# Shaping an antibody Fv against a peptidoglycan-binding protein

A loop glutamate sits at the heart of this site, touched by both antibody chains and flanked by a tyrosine and several aspartates. The target is a peptidoglycan-binding protein from Actinomadura syzygii, possibly a single domain of it. All structures and effects here come from computer prediction, not from measurement.

Target sequence: MPWATPTLLKGSTGPRVKWLQDALVGLGYELDVAGAFGRDTKKGVLAFQKGHRDENGNKLAADGEYGHHSARALFIAHGGAPQHAI

Starting Fv: VH: QVQLQQSGAEVKKPGESLKISCEASGYDITFSSIGWVRQMPGKGLEWMGIILLFDSYIRYSPPFQGQVTITADRSITTAYLEWSSLKASDTAMYYCARAGPLIRRGGFDPWGQGTLVTVSS VL: DIQMTQSPDSLAVSLGERATINCESSQTLYYSNLQKNLLAWYQQKPGQPPKLLISWASTRASGVPDRFSGSGSGTSFTLTISSLQAEDVAVYYCQQYQPGRRTFGQGTRLEIK

Computed backbone of the complex, before any changes:
């Protein structure tokens, strides 16, 4: 499972970061898709976390770090039921 | 259908503040973004920045970063463009337009009717 | 930044004839995640806001007449009006919409010859 791998955070690089950036961009978080988790990617993750809930309806940790709960919330926002994304 | 209604024309003096608005109506805008576009007299279109109404995520075009402030009030589905101190060179037509999200749509559609801002001493 | 250059800056075309407007970007507009080119065309008539004609390089927006078509990929794109009508007199803009880097071309003025 992609969300079972290590948390992505500022300084992370590689294909998982690019996939995160593509996913955020797809939902309207305008940022560069460079495969490097910089300030703008952290800002996008943070905004997403503040505006969305986890898979159980609880508040996401708003720390700008892309972990398991944020990954599931992002997956739901792309194709899951809207009530879990809000 | 989605409609964007902008605030009316403004005549201002240099140094004055201004906040213009763009109200979206007629559709669920949960993942809609509002972009601001400047058109100086007789010139082309310039993208200024974009705001995601749902959570107020903002991206500015670099020349406009620090020159204007984009905000939103999602409870009334309204985006704002604000100057703290207008300059004569801010004289232009300002459009808002809906974008995205990219998983659903490309380009800007629809556009607001425009807000003419005239800054002269 | 992605520079967008239109050609020509202006053109005059006879009613019923074909008009062709070109747009070139300094970088590819192909976005592999969506398998689409992030290129739009707009029409702006005097005193009016811009109107979306084409998105994704070749997809006509709702209500846009069939005489408008877009083509191209990568860095080179074309807007074609197959049979010019009087109401097509306008300025036409291309726009790339790569996330966070949106840029318009300088515009092409189209007139009746």
């Amino acid at each position: 499972m992609p969300w079972a791998t290590p948390t992505l955070l500022k300084g992370s690089t590689g294909p998982r970061v690019k996939w995160l950036q593509d996913a955020l961009v797809g939902l309207g978080y305008e940022l560069d898709v460079a495969g490097a988790f910089g300030r703008d990617t952290k800002k996008g993750v943070l905004a997403f976390q503040k505006g969305h809930r986890d898979e159980n309806g609880n508040k996401l940790a708003a720390d700008g770090e892309y972990g398991h709960h944020s990954a599931r919330a992002l997956f739901i926002a792309h194709g899951g039921a809207p009530q879990h994304a809000i | 259908q989605v409609q964007l209604q902008q605030s009316g024309a403004e005549v201002k003096k240099p140094g004055e503040s201004l906040k213009i608005s763009c109200e979206a109506s007629g559709y669920d805008i949960t993942f809609s973004s509002i972009g601001w576009v400047r058109q100086m007299p007789g010139k082309g279109l310039e993208w200024m920045g974009i705001i995601l109404l749902f959570d107020s995520y903002i991206r500015y075009s670099p020349p406009f970063q620090g020159q204007v402030t984009i905000t939103a009030d999602r409870s009334i589905t309204t985006a704002y463009l604000e100057w703290s101190s207008l300059k004569a060179s801010d004289t232009a037509m300002y459009y808002c337009a809906r974008a995205g999200p990219l998983i659903r749509r490309g380009g800007f559609d629809p556009w607001g009717q425009g807000t003419l801002v005239t800054v002269s001493s | 930044d992605i520079q967008m250059t239109q050609s020509p800056d202006s053109l005059a075309v006879s009613l019923g004839e074909r008009a062709t407007i070109n747009c070139e970007s300094s970088q590819t507009l192909y976005y592999s995640n969506l398998q689409k080119n992030l290129l739009a065309w707009y029409q702006q008539k005097p005193g009016q806001p811009p109107k979306l004609l084409i998105s994704w390089a070749s997809t006509r927006a709702s209500g846009v007449p069939d005489r408008f078509s877009g083509s191209g990929s990568g860095t080179s794109f074309t807007l074609t009006i197959s049979s010019l009508q009087a109401e097509d007199v306008a300025v036409y803009y291309c726009q790339q919409y790569q996330p966070g880097r949106r840029t318009f071309g300088q515009g092409t003025r189209l007139e009746i010859k």

The prefixes H: and L: mark the antibody's heavy and light chains, each numbered sequentially; residues without a prefix belong to the target. At the start, CDR-H2 lies across Tyr29, Glu30 and the helix carrying Lys43. CDR-H3 meets Gly26 and Leu27, while the light chain reaches Asp22, Val25 and Glu30. Each variant is compared with the parent sequence, the best design up to that point.

## L:Tyr31Asn/L:Ser32Gly

What happens when two neighbouring CDR-L1 side chains shrink?

Result: Predicted binding is sharply reduced, and the variant is dropped. L:Tyr31 hydrogen bonds to Asp22 in the parent, whereas L:Ser32 has no stable contact. The variant cannot be placed reliably. Asparagine may be too short to reach Asp22, or glycine may loosen the loop.

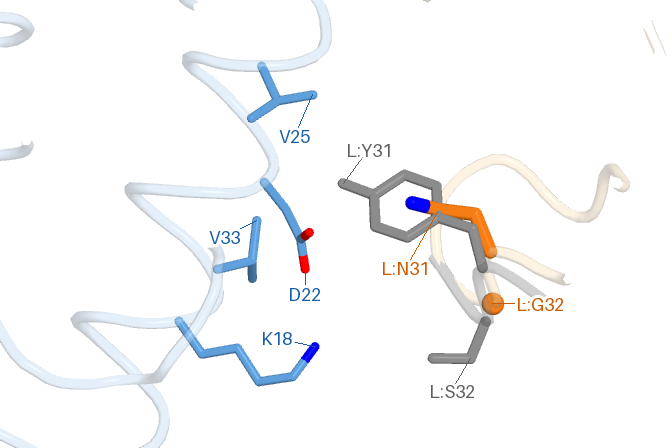
L:Tyr31Asn/L:Ser32Gly near Asp22, Val25 and Val33, with old side chains gray, new ones orange and target residues blue. Dashes in these pictures mark polar contacts in a single prediction; only those that persist from model to model count as bonds in the text.

## H:Leu52Phe/L:Gly100Phe

How does a phenylalanine in each chain fare?

Result: The pair is expected to hurt badly and is not kept. In the parent, H:Leu52 of CDR-H2 rests against Tyr29, and the backbone of L:Gly100 in CDR-L3 hydrogen bonds to Glu30. No dependable binding position emerges, perhaps because either ring crowds this close approach.

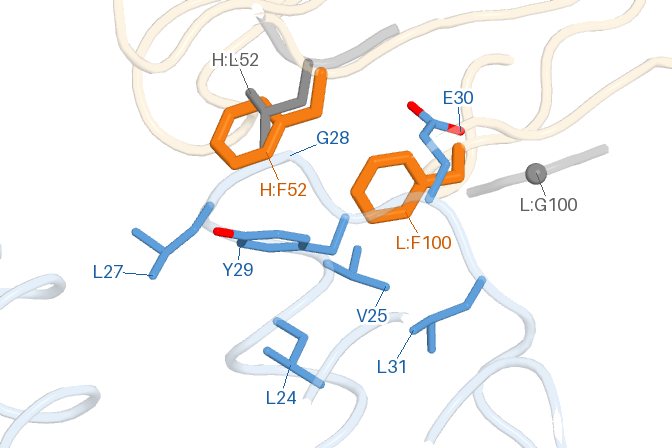
H:Leu52Phe/L:Gly100Phe laid onto the parent's pose, beside Gly28, Tyr29 and Glu30.

## H:Arg59His/H:Ile103Leu

What follows from histidine in CDR-H2 and leucine in CDR-H3?

Result: Predicted binding is reduced, so the parent stays. H:Arg59 forms salt bridges with Asp32 and Asp40; the shorter, mostly neutral histidine keeps only the contact with Glu30. H:Leu103 still touches Gly26 but lacks the isoleucine's backbone hydrogen bond to it. Either loss could contribute.

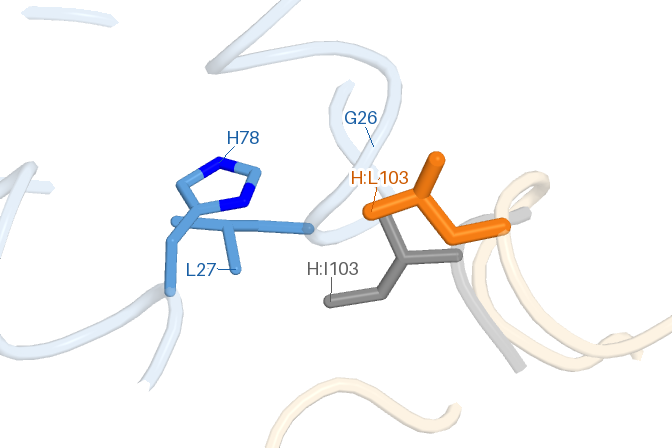
H:Ile103Leu beside Gly26, Leu27 and His78.

## L:Asn33Leu

What does a hydrophobic side chain do at this CDR-L1 position?

Result: Leucine is expected to hurt here and is not adopted. It keeps the asparagine's contact with Asp22 and adds one with Ile86. However, the backbone hydrogen bond from H:Ile58 to Lys43 disappears, suggesting that the local gain comes with a shift elsewhere.

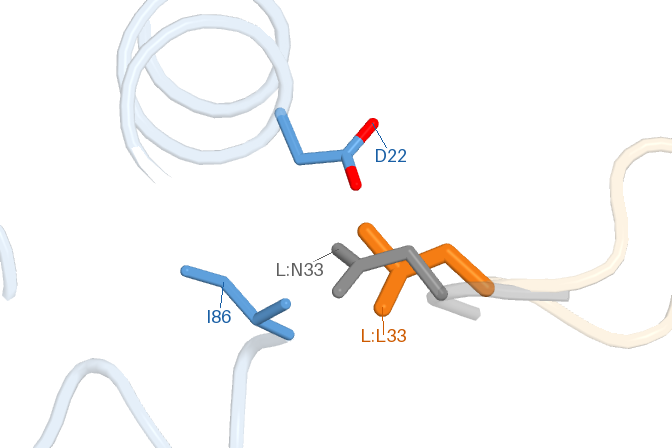
L:Asn33Leu with Asp22 and Ile86.

## H:Ile103Thr

How does a small polar residue compare with isoleucine in CDR-H3?

Result: Predicted binding is reduced, and isoleucine remains. H:Ile103 lies against Gly26, and their backbones share a hydrogen bond. Threonine bonds to the Gly26 backbone through its side chain instead and gives up the packing, apparently a poor exchange.

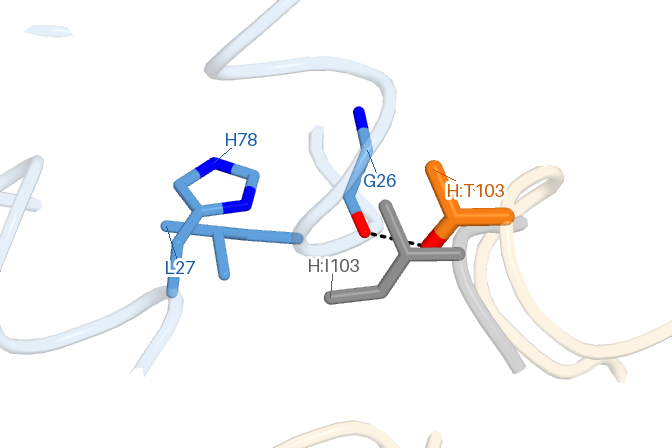
H:Ile103Thr next to Gly26, Leu27 and His78.

## H:Arg59Val

What is the effect of valine at this CDR-H2 position?

Result: This replacement is expected to hurt severely and is discarded. Valine has neither the charge nor the reach for the arginine's salt bridges with Asp32 and Asp40, and the modelled complex becomes uncertain. As a lone replacement, it suggests that this acidic patch favors a long, positive side chain.

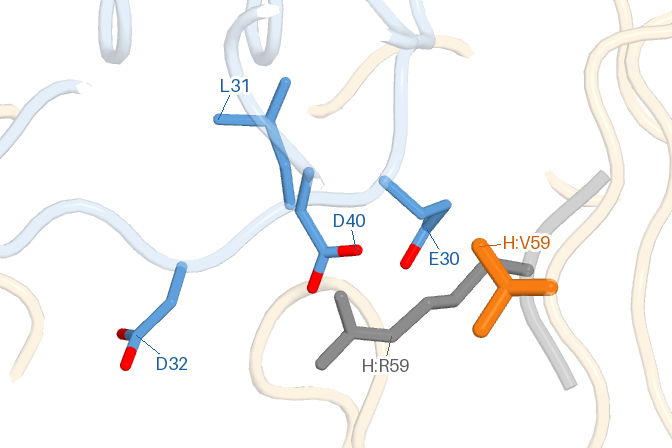
H:Arg59Val facing Glu30, Asp32 and Asp40.

## H:Tyr57Phe/L:Gly100Lys

What happens when CDR-H2 loses a hydroxyl and CDR-L3 gains a charge?

Result: Predicted binding is greatly reduced, leaving the parent in place. H:Tyr57 nestles among Tyr29, Glu30, Lys43, Gly44 and Ala47 and hydrogen bonds to the Glu30 backbone. Phenylalanine cannot make that bond, and lysine may not fit where L:Gly100 meets Glu30. With no trustworthy model of the complex, both remain conjecture.

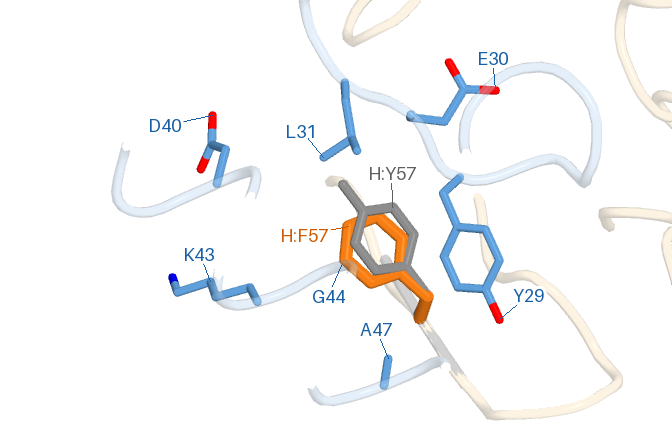
H:Tyr57Phe among Tyr29, Glu30, Lys43, Gly44 and Ala47.

## H:Thr30Val/H:Tyr57Met

How do valine in CDR-H1 and methionine in CDR-H2 perform?

Result: Together they are expected to hurt heavily, and neither is retained. The variant finds no convincing position on the target. H:Thr30 has no lasting contact in the parent, so suspicion falls on losing the ring and hydroxyl of H:Tyr57, though that change is not tested alone.

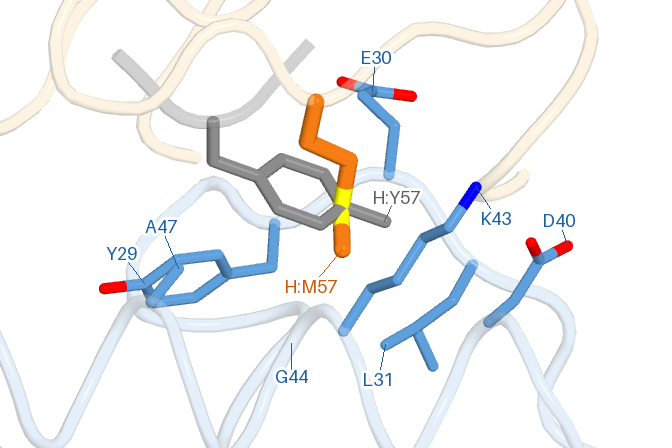
H:Thr30Val is outside this close-up of H:Tyr57Met with Tyr29, Glu30, Lys43 and Ala47.

## H:Leu102Met

What does a more flexible side chain do in CDR-H3?

Result: Predicted binding is reduced, so leucine stays. H:Leu102 only grazes Val25 and Gly26, while methionine makes no consistent contact. Its neighbour H:Ile103 also stops packing against Gly26, hinting that the branched leucine helps position the loop.

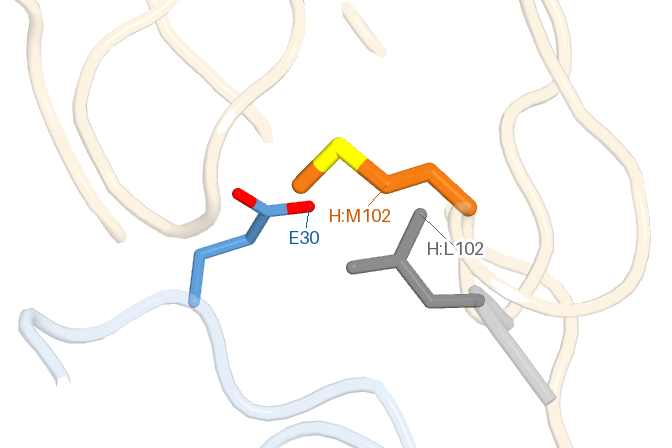
H:Leu102Met near Glu30, with the parent binder laid onto the variant's pose.

## H:Pro101Phe/H:Leu102Phe

How does the site respond to two adjacent rings in CDR-H3?

Result: A large reduction in binding is predicted, and the variant is set aside. In the parent, H:Pro101 sits against Leu27 and H:Leu102 brushes Val25 and Gly26. The variant's placement is unreliable; added bulk or the loss of proline's rigidity may distort the loop.

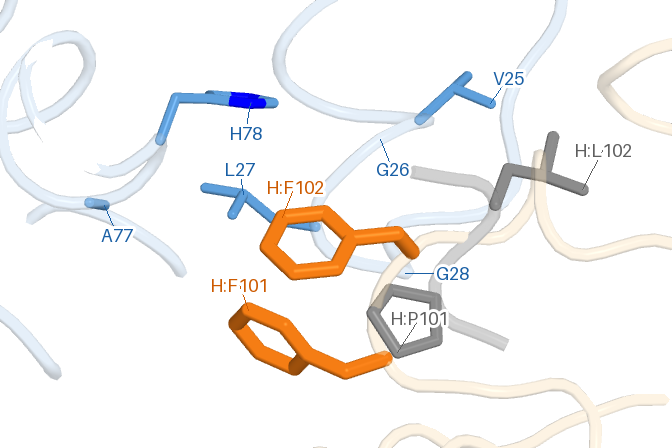
H:Pro101Phe/H:Leu102Phe beside Val25, Gly26, Leu27 and His78.

## H:Phe31Arg/H:Asp55Asn

What comes of adding a positive charge in CDR-H1 and removing a negative one in CDR-H2?

Result: Predicted binding is essentially unchanged, and the parent is retained. Arginine loses the faint contacts of H:Phe31 with Leu27 and His52. H:Asn55 preserves the aspartate's hydrogen bond to Tyr29 and its packing against Tyr29 and Ala47, and adds a bond to the Ala47 backbone. The charge at H:55 thus seems dispensable, although opposing effects could be cancelling.

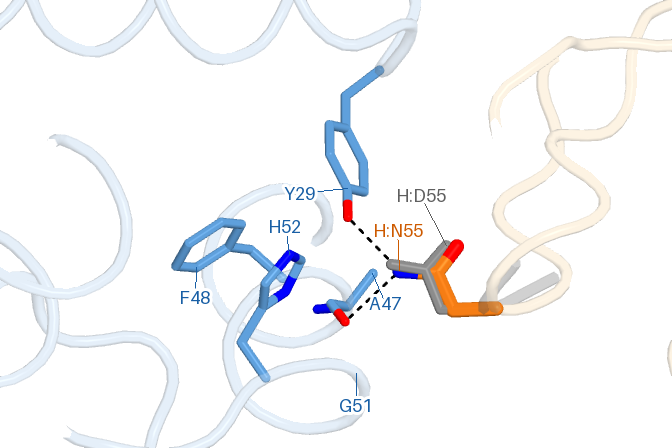
H:Asp55Asn with Tyr29, Ala47 and His52.

## H:Phe54Arg

How does arginine compare with an aromatic ring in CDR-H2?

Result: Predicted binding is improved, and this variant becomes the parent sequence. H:Phe54 simply leans on Gly51 and His52. Arginine keeps the His52 contact and hydrogen bonds to the Gly51 backbone. A long hydrogen-bond donor probably suits this spot because it can pack and reach a backbone carbonyl at once.

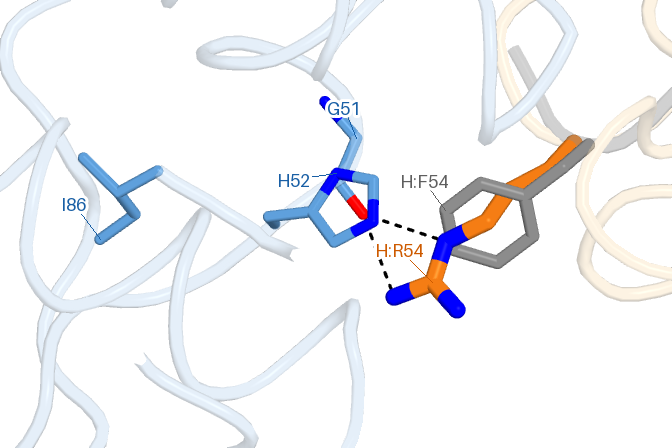
H:Phe54Arg next to Gly51, His52 and Ile86.

## H:Leu52Arg

What does arginine do two positions earlier in the same loop?

Result: It is expected to hurt and is not carried forward. Leucine packs against Tyr29; arginine touches Gly28 as well and hydrogen bonds to Tyr29 and the Leu27 backbone. Meanwhile, H:Phe31 loses Leu27 and His52, and H:Arg54 loses His52. The new bonds may come at the price of displacing neighbours.

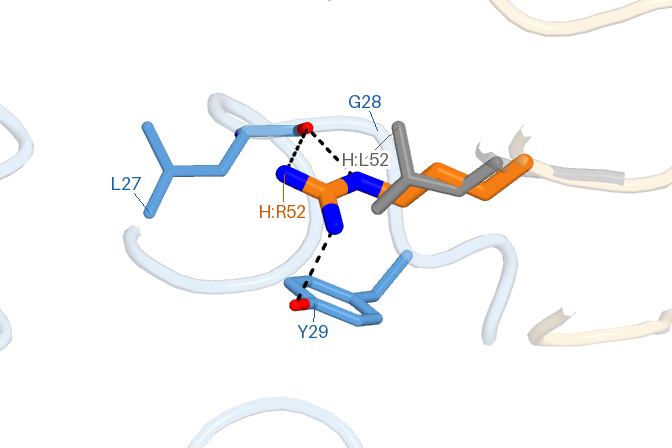
H:Leu52Arg against Leu27, Gly28 and Tyr29.

## H:Asp55Ser/H:Ile103Glu

What is the effect of serine in CDR-H2 with glutamate in CDR-H3?

Result: Predicted binding is strongly reduced, so the parent stands. No credible complex is obtained. Serine may fall short of Tyr29, the hydrogen-bond partner of H:Asp55. Glutamate puts a charge where H:Ile103 bonds to the Gly26 backbone and packs against Gly26 and His78. Their effects cannot be separated.

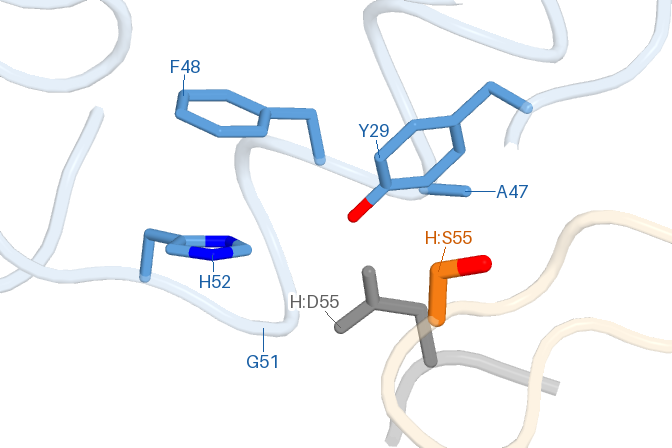
H:Asp55Ser laid onto the parent's pose, near Tyr29, Ala47 and His52.

## H:Ser33Asn/H:Arg59Lys

How do asparagine in CDR-H1 and lysine in CDR-H2 fare together?

Result: The pair is expected to help, and both enter the parent sequence. H:Ser33 scarcely reaches Gly28, whereas the longer asparagine hydrogen bonds to its backbone. H:Lys59 gives up the salt bridge with Asp32 but keeps the one with Asp40 and packs against that residue.

Elsewhere, H:Leu102 settles against Val25, H:Phe31 and H:Arg54 leave His52, and H:Ile103 loses its backbone bond to Gly26. The interface appears to readjust, and neither replacement can take the credit alone.

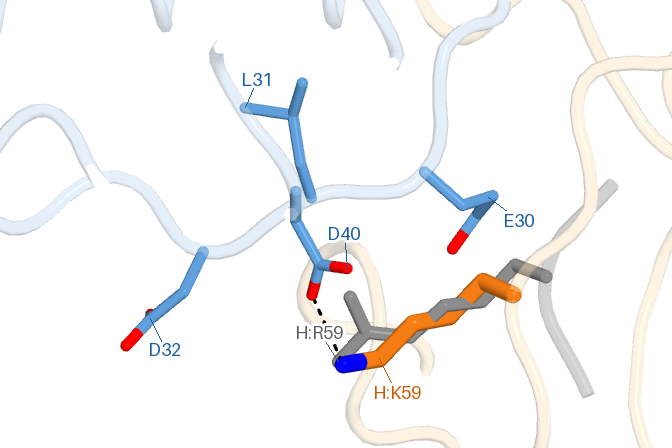
H:Arg59Lys facing Glu30, Asp32 and Asp40.

## H:Ile58Thr/L:Asn33Leu

What happens when the CDR-L1 leucine is paired with threonine in CDR-H2?

Result: Predicted binding is improved, and both replacements are carried forward. H:Thr58 maintains the backbone hydrogen bond to Lys43. L:Leu33 keeps the Asp22 contact and adds His84, while L:Arg101 loses a salt bridge with Asp32.

On its own, in the earlier parent, this leucine is expected to hurt and the Lys43 bond is lost. The threonine or the intervening replacements may account for the difference.

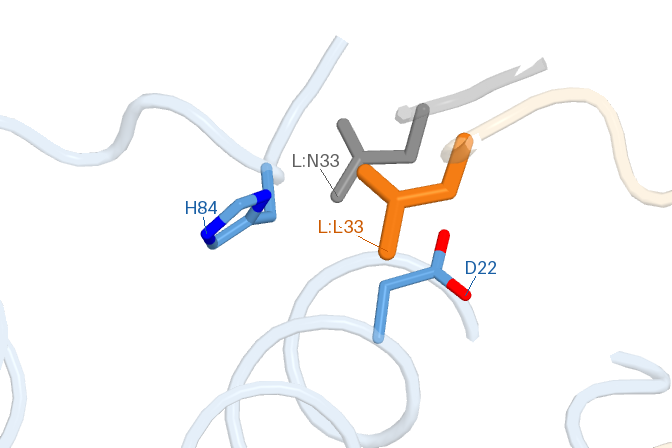
L:Asn33Leu with Asp22 and His84.

## H:Arg54Phe/H:Lys59Arg

What follows from restoring two starting residues in CDR-H2?

Result: Predicted binding is greatly reduced, and the parent is kept. By now, H:Arg54 hydrogen bonds to Tyr29 and the Leu27 backbone; phenylalanine trades those bonds for packing against Gly51 and His52. H:Arg59 bridges to both Asp32 and Asp40, H:Asp55 regains Ala47, and L:Arg101 regains Asp32. These additions do not explain the drop. Losing H:Arg54 is a plausible cause, given its predicted benefit as a single replacement.

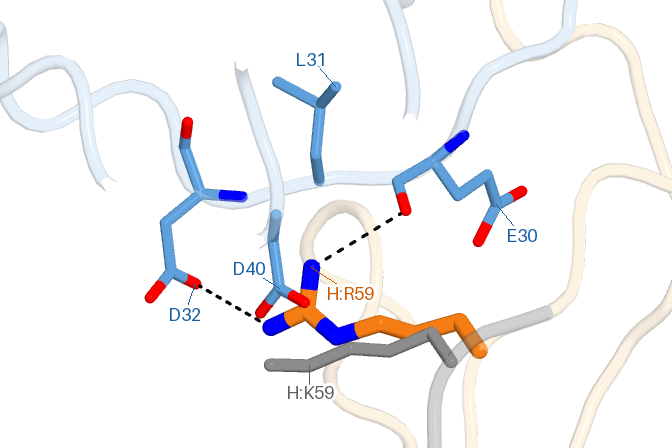
H:Lys59Arg beside Glu30, Asp32 and Asp40.

## The resulting design

The best design carries H:Ser33Asn/H:Phe54Arg/H:Ile58Thr/H:Arg59Lys/L:Asn33Leu. Its predicted binding is greatly improved over the start, and its interface is modelled with confidence.

Final Fv: VH: QVQLQQSGAEVKKPGESLKISCEASGYDITFSNIGWVRQMPGKGLEWMGIILLRDSYTKYSPPFQGQVTITADRSITTAYLEWSSLKASDTAMYYCARAGPLIRRGGFDPWGQGTLVTVSS VL: DIQMTQSPDSLAVSLGERATINCESSQTLYYSLLQKNLLAWYQQKPGQPPKLLISWASTRASGVPDRFSGSGSGTSFTLTISSLQAEDVAVYYCQQYQPGRRTFGQGTRLEIK

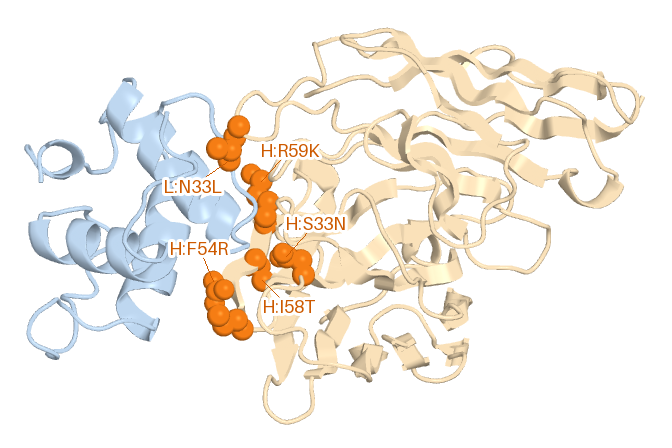
The whole final complex, with the target pale blue, the binder pale orange and the side chains that differ from the start as orange spheres.

## What this target wants from a binder

The predictions favor a binder that surrounds Tyr29 and Glu30. H:Tyr57 supplies a ring and a hydroxyl, H:Ile50 and H:Leu52 provide aliphatic packing, and H:Asp55 hydrogen bonds to Tyr29, as asparagine also can. From the light chain, Glu30 receives a salt bridge from L:Arg102 and a backbone hydrogen bond from L:Gly100.

Around this core, the models favor hydrogen-bond donors for the exposed target backbone: arginine at H:54 for Leu27 and asparagine at H:33 for Gly28. Asp40 calls for a long, positive residue at H:59, lysine in the best design, and Lys43 pairs with the backbone of H:58. L:Tyr31 bonds to Asp22, H:Leu102 and L:Pro99 cover Val25, and leucine at L:33 appears to depend on its context.

The predictions argue against valine at H:59, arginine at H:52, methionine at H:102 and threonine at H:103. Replacing H:Tyr57 or L:Tyr31, enlarging L:Gly100 and putting rings into CDR-H3 also look risky, though these are seen only in paired replacements. An added contact is no guarantee of better predicted binding, so check what the rest of the interface gives up for it.